Researcher: The target is the DUF2917 domain-containing protein from Inhella gelatinilytica.

Target sequence: MLQPRQVWRHRVQRAEKLSVRSGRLWLTREGSLDAPAEDRVLEAGQALFLREGQDWVVEALRPAVFDLRG

Starting nanobody, numbered sequentially along the chain: QVQLVESGGGLVQAGGSLRLSCAASGFTSNIVILHWYRQAPGKEREWVAAIAYKGGYTHYADSVKGRFTISRDNAKNTVYLQMNSLKPEDTAVYYCNVLSAKIGEIANQYWGQGTQVTVSA

Folding the sequences together gives this model.
Amino acid sequence: MLQPRQVWRHRVQRAEKLSVRSGRLWLTREGSLDAPAEDRVLEAGQALFLREGQDWVVEALRPAVFDLRG
Amino acid sequence: QVQLVESGGGLVQAGGSLRLSCAASGFTSNIVILHWYRQAPGKEREWVAAIAYKGGYTHYADSVKGRFTISRDNAKNTVYLQMNSLKPEDTAVYYCNVLSAKIGEIANQYWGQGTQVTVSA
Repeated sequence: MLQPRQVWRHRVQRAEKLSVRSGRLWLTREGSLDAPAEDRVLEAGQALFLREGQDWVVEALRPAVFDLRG
Repeated sequence: QVQLVESGGGLVQAGGSLRLSCAASGFTSNIVILHWYRQAPGKEREWVAAIAYKGGYTHYADSVKGRFTISRDNAKNTVYLQMNSLKPEDTAVYYCNVLSAKIGEIANQYWGQGTQVTVSA
């Protein structure tokens, strides 16, 4: 759970699915040689697959509850 | 010692432009996001814009979209807010808010002291 405007820096250790239960998340990551940089805004009910080795910056744009499933 | 210094505020007529700067120094962990906030007299502090240091992605409050642009100068560790088509309702003290973190952490938040922007009719 993240409070409004809290930011969490998350390194993905194994493939996982981030699912937003409530609120709104802004996720950004740096690009690599194999993939461009990316940002996503996820609303409640939306999800994003995170890949091993990715370094994501996660900001709660509203109070947010989310889960991570490997 | 962490320091955030806002500058560029002033008095401008409606329809005019200003460019605010936030210079950051003394951080021991990576800056990950910078926000601009503003606070008008008698109102609560309001989020205005954000820039992610990785990738340079930006977001704006609906009230400023199309008029304000946030940007970053990597070489000087300085973030700018270009404010165009200013309206009297943009009058406020503008604050930069910096978030820095190591991998796995919730970021620490740091606040500047603010710069006054006054837009006359």

Modeller: Every structure here, and every gain, loss or tie, is computed rather than measured.

Researcher: What do I33L in the binder's CDR1 and G104N in its CDR3 do?

Modeller: The modelled interface improves, making this variant the reference for further swaps. L33 keeps isoleucine's contacts with target V7, W26 and E59 but loses V57. N104 retains the backbone pairing with target R9 and adds hydrogen bonds to H10 and the R11 backbone. Those bonds may outweigh some lost packing, though neither swap is isolated.

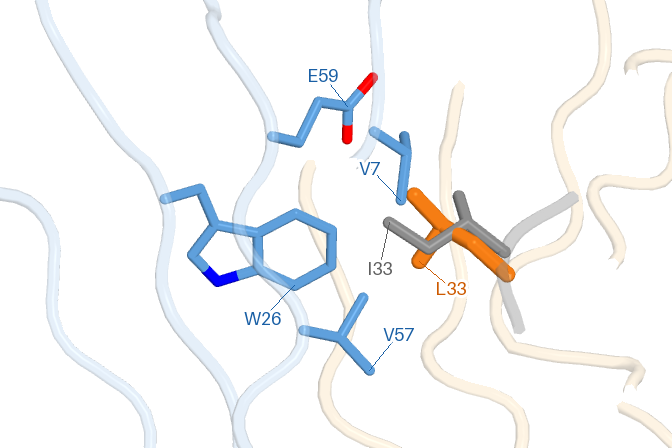
I33L beside target V7, W26, V57 and E59, with the old side chain gray, the new one orange and target residues blue. These views use one predicted model apiece and draw its polar contacts as dashes; only those that persist from model to model count as bonds in the text.

Researcher: And N104S with A107E, both in CDR3?

Modeller: This variant underperforms badly in silico. It yields no reliable pose, so its contacts are unknown. Serine may be too short for asparagine's hydrogen bonds, and glutamate may fit poorly where alanine meets hydrophobic target V7.

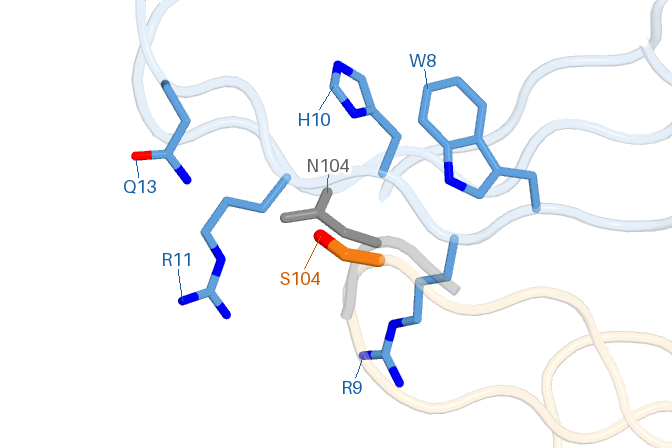
N104S with target W8, R9, H10, R11 and Q13.

Researcher: What about L33T with A101H in CDR3?

Modeller: The modelled interface deteriorates sharply, again leaving the pose uncertain. In the reference, L33 lies against target V7, W26 and E59, while A101 touches target R9 and bonds to it through the backbone. Threonine could underfill the first site, or histidine crowd the second.

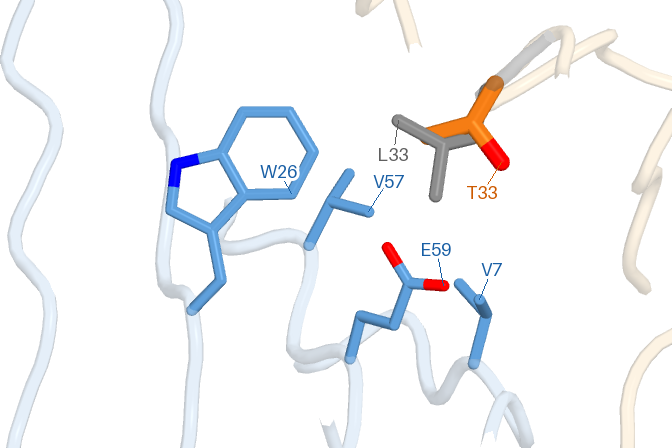
L33T laid onto the earlier design's pose, with target V7, W26, V57 and E59.

Researcher: How do A52P and G56P in CDR2 fare?

Modeller: Together they outperform the reference in silico, and both are carried forward. A52 only grazes target W26 and T28, whereas P52 rests against both. P56 reaches target A37, where glycine has no lasting contact. The proline rings add nonpolar surface and may also steady the loop.

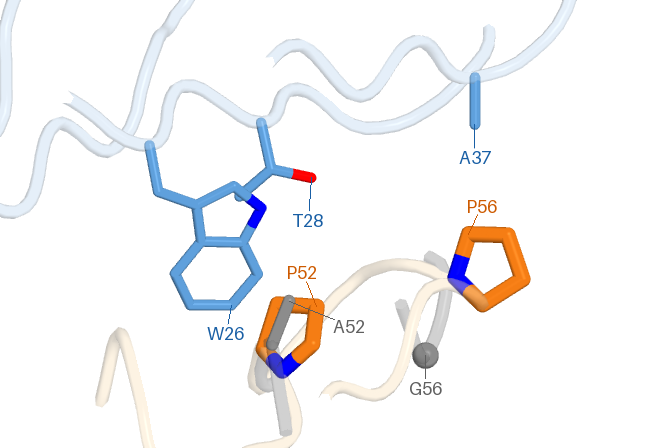
A52P and G56P with target W26, T28 and A37.

Researcher: What happens with K54W and H59D, also in CDR2?

Modeller: The modelled interface deteriorates. W54 keeps lysine's contact with target E30 and adds D55 and V57. However, D59 loses histidine's hydrogen bonds to target W26 and D39, and binder L33 and P56 lose some packing. An acid near target D39 may cost more than the tryptophan supplies.

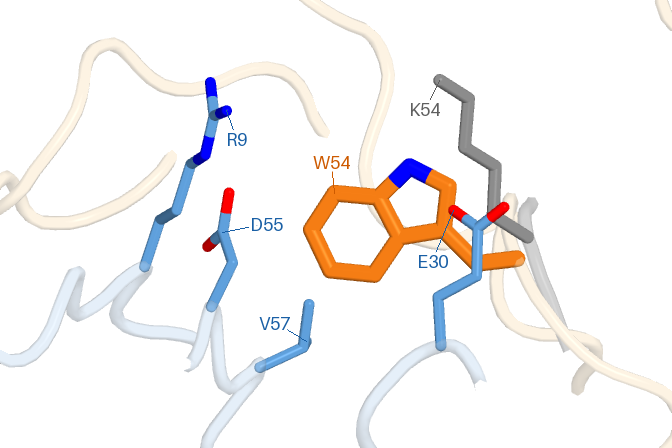
K54W with target R9, E30, D55 and V57.

Researcher: And P56I with H59S?

Modeller: That pair underperforms in silico. I56 gives up proline's contact with target A37. S59 still touches target W26 but bonds to neither it nor D39, probably for lack of reach. Either loss could matter.

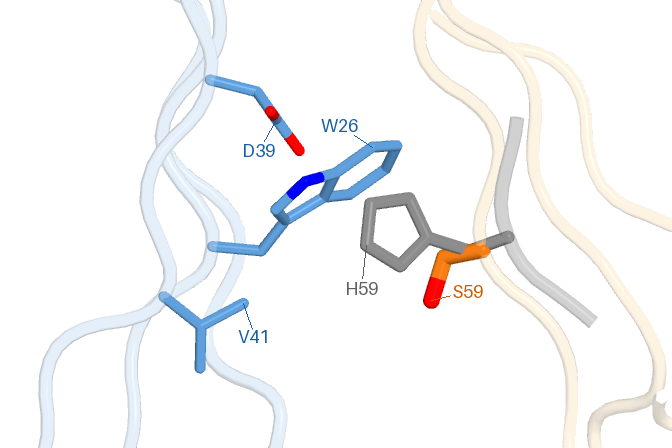
H59S with target W26, D39 and V41.

Researcher: What does K54R do alone?

Modeller: The modelled interface is essentially unchanged, so K54 stays. Both long, positive side chains lie against target E30, and arginine finds no additional partner.

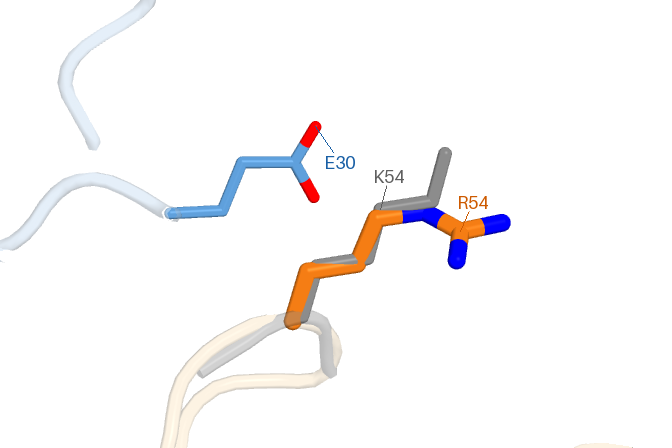
K54R with target E30.

Researcher: How about L33T with P52S?

Modeller: In silico, the variant underperforms. T33 only brushes leucine's target partners, V7, W26 and E59, and S52 loses proline's snug fit against target W26 and T28. Binder Y57 gains contacts while P56 and H59 lose some. Small polar side chains seem to cover this patch poorly.

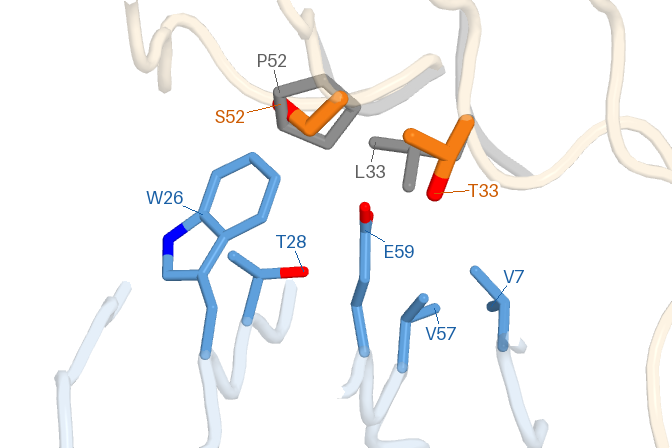
L33T and P52S with target V7, W26, T28, V57 and E59.

Researcher: What comes of Y57L in the binder's CDR2?

Modeller: The modelled interface deteriorates. Tyrosine lies along target A37, E38 and D39 and hydrogen-bonds to the A37 backbone, while leucine keeps only the D39 contact. Leucine apparently takes up room without replacing those interactions, and a new bond from binder Y37 to target R5 does not compensate.

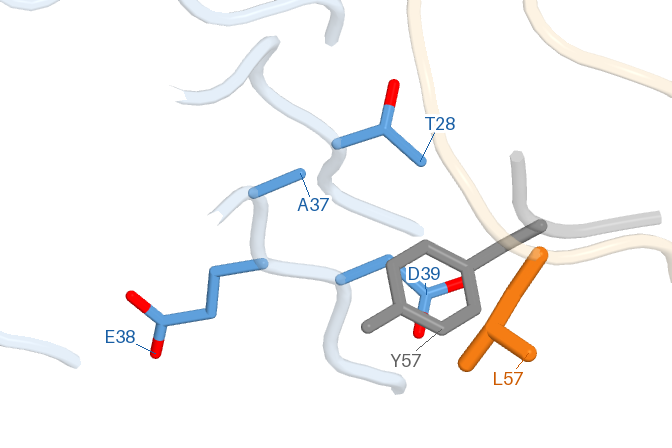
Y57L with target T28, A37, E38 and D39.

Researcher: And Y57D together with I103P in CDR3?

Modeller: They underperform the reference in silico. D57 loses target A37 and E38 and puts a negative charge beside D39, so repulsion is a plausible cause. P103 preserves isoleucine's contacts with target R9 and R11, although its own effect cannot be separated.

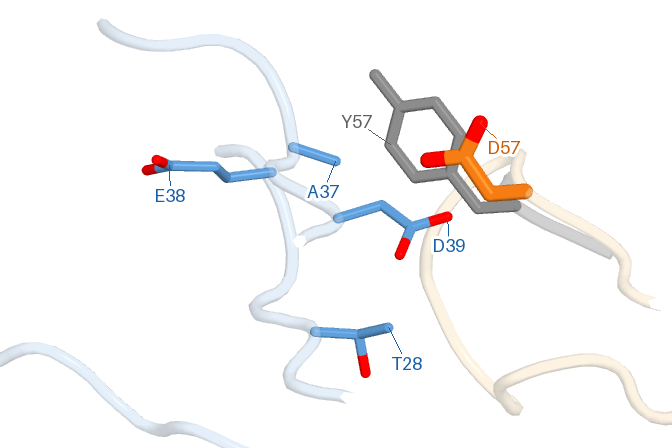
Y57D with target T28, A37, E38 and D39.

Researcher: What do P56N and I103L give?

Modeller: The modelled interface deteriorates with this pair. L103 sits against target R9 and R11 as isoleucine does, but N56 loses hold of target A37. That points tentatively to the missing proline.

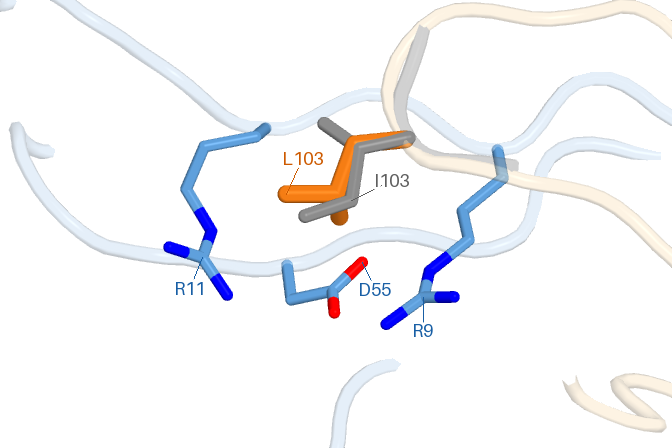
I103L with target R9, R11 and D55.

Researcher: How does K54A with P56Q compare?

Modeller: It underperforms in silico. A54 still touches target E30 but has no positive charge to complement it, and Q56 only skims target A37. This again fits a preference for proline at 56, though the lost charge may contribute.

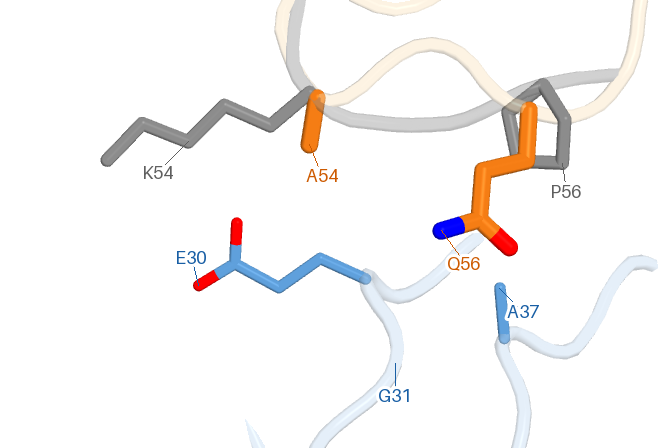
K54A and P56Q with target E30, G31 and A37.

Researcher: What about Y57F and N104H?

Modeller: Here the modelled interface deteriorates. F57 keeps the ring's packing but lacks the hydroxyl and loses the bond to target A37. H104 retains the pairing with target R9 and adds a backbone bond to W8, yet merely touches H10 and R11, where asparagine forms hydrogen bonds. Binder P52, P56 and H59 also lose contacts, so either loop could be responsible.

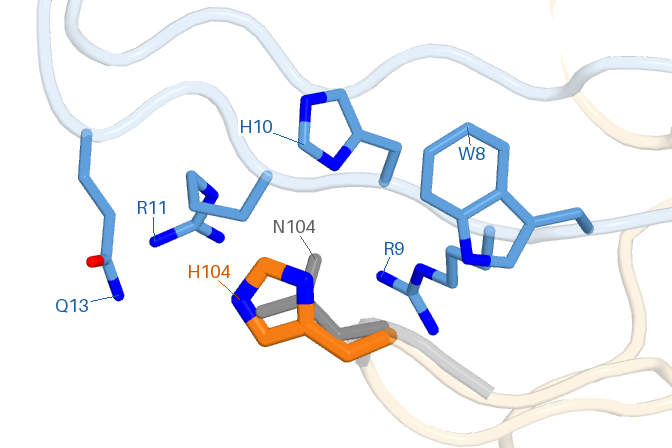
N104H with target W8, R9, H10, R11 and Q13.

Researcher: And L33N with H59Y?

Modeller: This combination underperforms in silico. N33 trades leucine's packing for a hydrogen bond to target E59. Y59 makes the opposite trade, losing the bonds to target W26 and D39 while spreading onto V41 and L61. Binder P56 also slips off target A37. The reference's arrangement, nonpolar at 33 and hydrogen-bonding at 59, seems the better match.

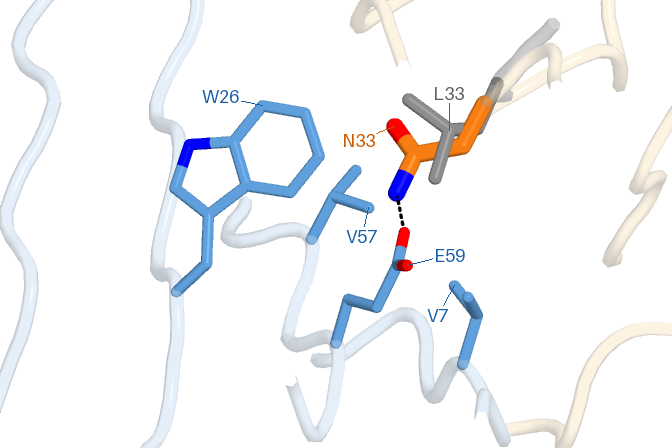
L33N with target V7, W26, V57 and E59.

Researcher: What is the effect of N30Q in CDR1?

Modeller: It ties with the reference in silico and is not kept. The longer glutamine settles against target R9, which asparagine hardly reaches, but that contact seems to add little.

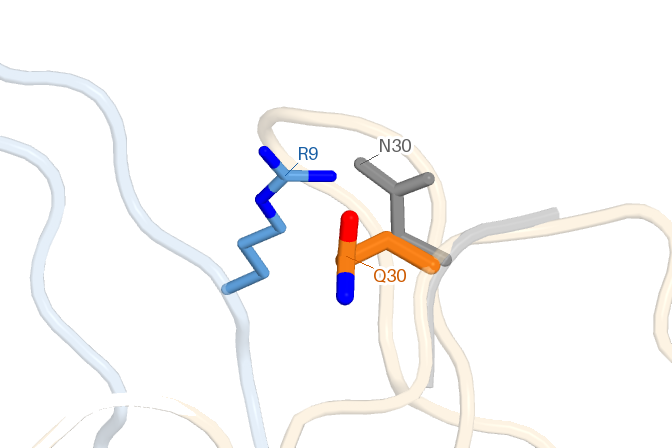
N30Q with target R9.

Researcher: How do L99V and A107D in CDR3 turn out?

Modeller: The modelled interface deteriorates. Both positions still touch target V7, and D107 keeps the backbone pairing while adding another bond to V7 and contact with Q6. Elsewhere, binder L33 gains target V57 and binder A101 loses its packing against target R9. These contacts do not clearly explain the decline.

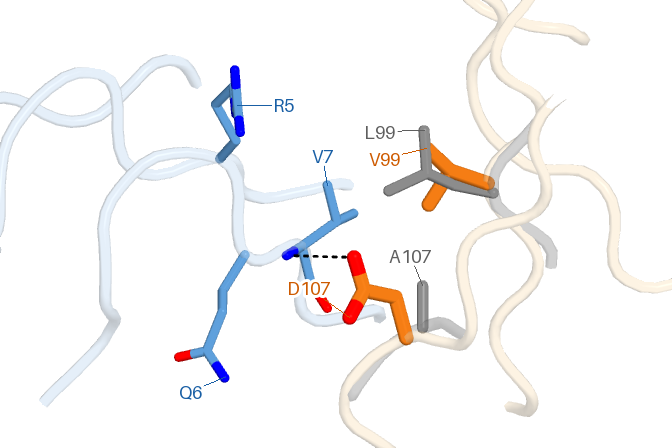
A107D and L99V with target R5, Q6 and V7.

Researcher: And N30S with I103S?

Modeller: The modelled interface holds level, and the reference stays. S30, like asparagine, scarcely meets target R9. S103 gives up most of isoleucine's contact with target R9 and R11, while binder V32 picks up contact with R9. Bulk at 103 therefore looks dispensable.

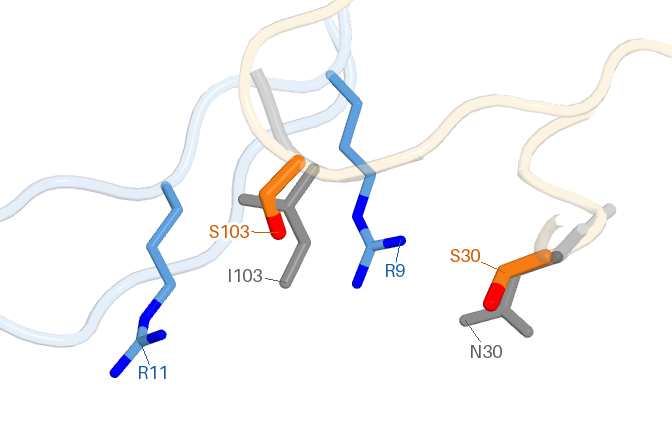
I103S and N30S with target R9 and R11.

Researcher: What does Y57G do?

Modeller: It outperforms the reference in silico and replaces it. Glycine surrenders tyrosine's contacts and only grazes target W26 and D39. Neighbouring binder P56, however, now lies against target E38 and D39 as well as A37, and its backbone hydrogen-bonds to T28. Removing the side chain may let the loop settle closer, as leucine, aspartate and phenylalanine would not. That apparently outweighs losing the bonds from binder H59 and Q109 to target D39 and R5, and binder A101's packing against target R9.

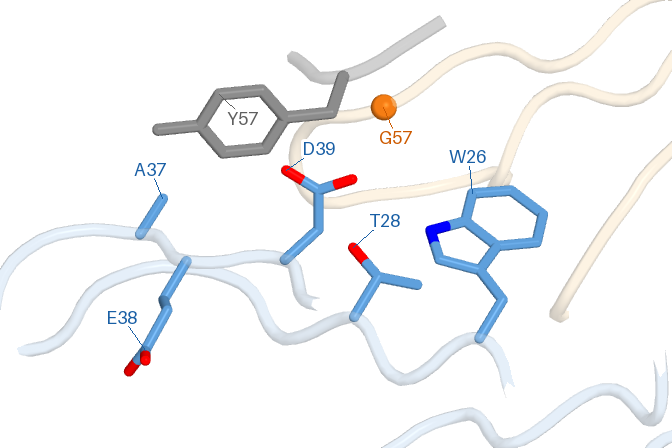
Y57G with target W26, T28, A37, E38 and D39.

Researcher: Which design is best overall?

Modeller: The one carrying I33L, A52P, G56P, Y57G and G104N. It far outperforms the starting nanobody in silico, and its interface is predicted with moderate confidence.

Its sequence: QVQLVESGGGLVQAGGSLRLSCAASGFTSNIVLLHWYRQAPGKEREWVAAIPYKGPGTHYADSVKGRFTISRDNAKNTVYLQMNSLKPEDTAVYYCNVLSAKINEIANQYWGQGTQVTVSA

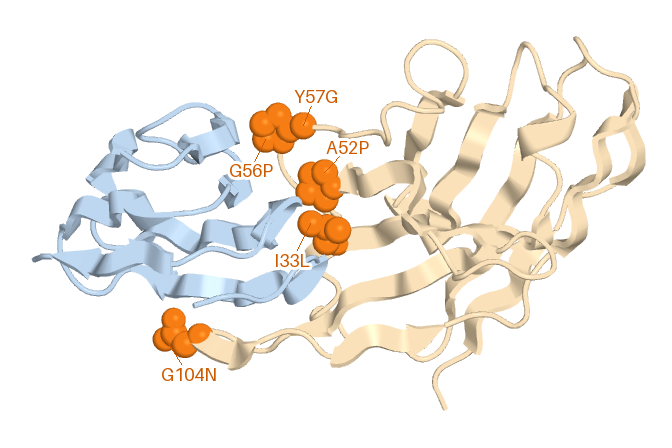
The whole final complex, with the target pale blue, the binder pale orange and side chains that differ from the start as orange spheres.

Researcher: What does this target want from a binder?

Modeller: The predictions favor a CDR3 that pairs with the target strand at V7 and R9 through the backbone of binder positions 104, 105 and 107. Asparagine at 104 adds hydrogen bonds to target H10 and R11, while binder L99 and A107 give target V7 nonpolar cover.

Around target W26, they favor leucine at binder position 33, proline at 52 and a hydrogen-bonding histidine at 59. Proline at 56 followed by glycine at 57 fits against target T28 and A37 to D39. Binder positions 30 and 103 seem more tolerant, and 54 accepts lysine or arginine.

They disfavor small polar residues at 33 and 52, acids at 57, 59 and 107, and replacing P56 or N104. Most of these preferences come from paired swaps, so they are less certain than the preference for glycine at 57, which a single swap isolates with P56 already in place.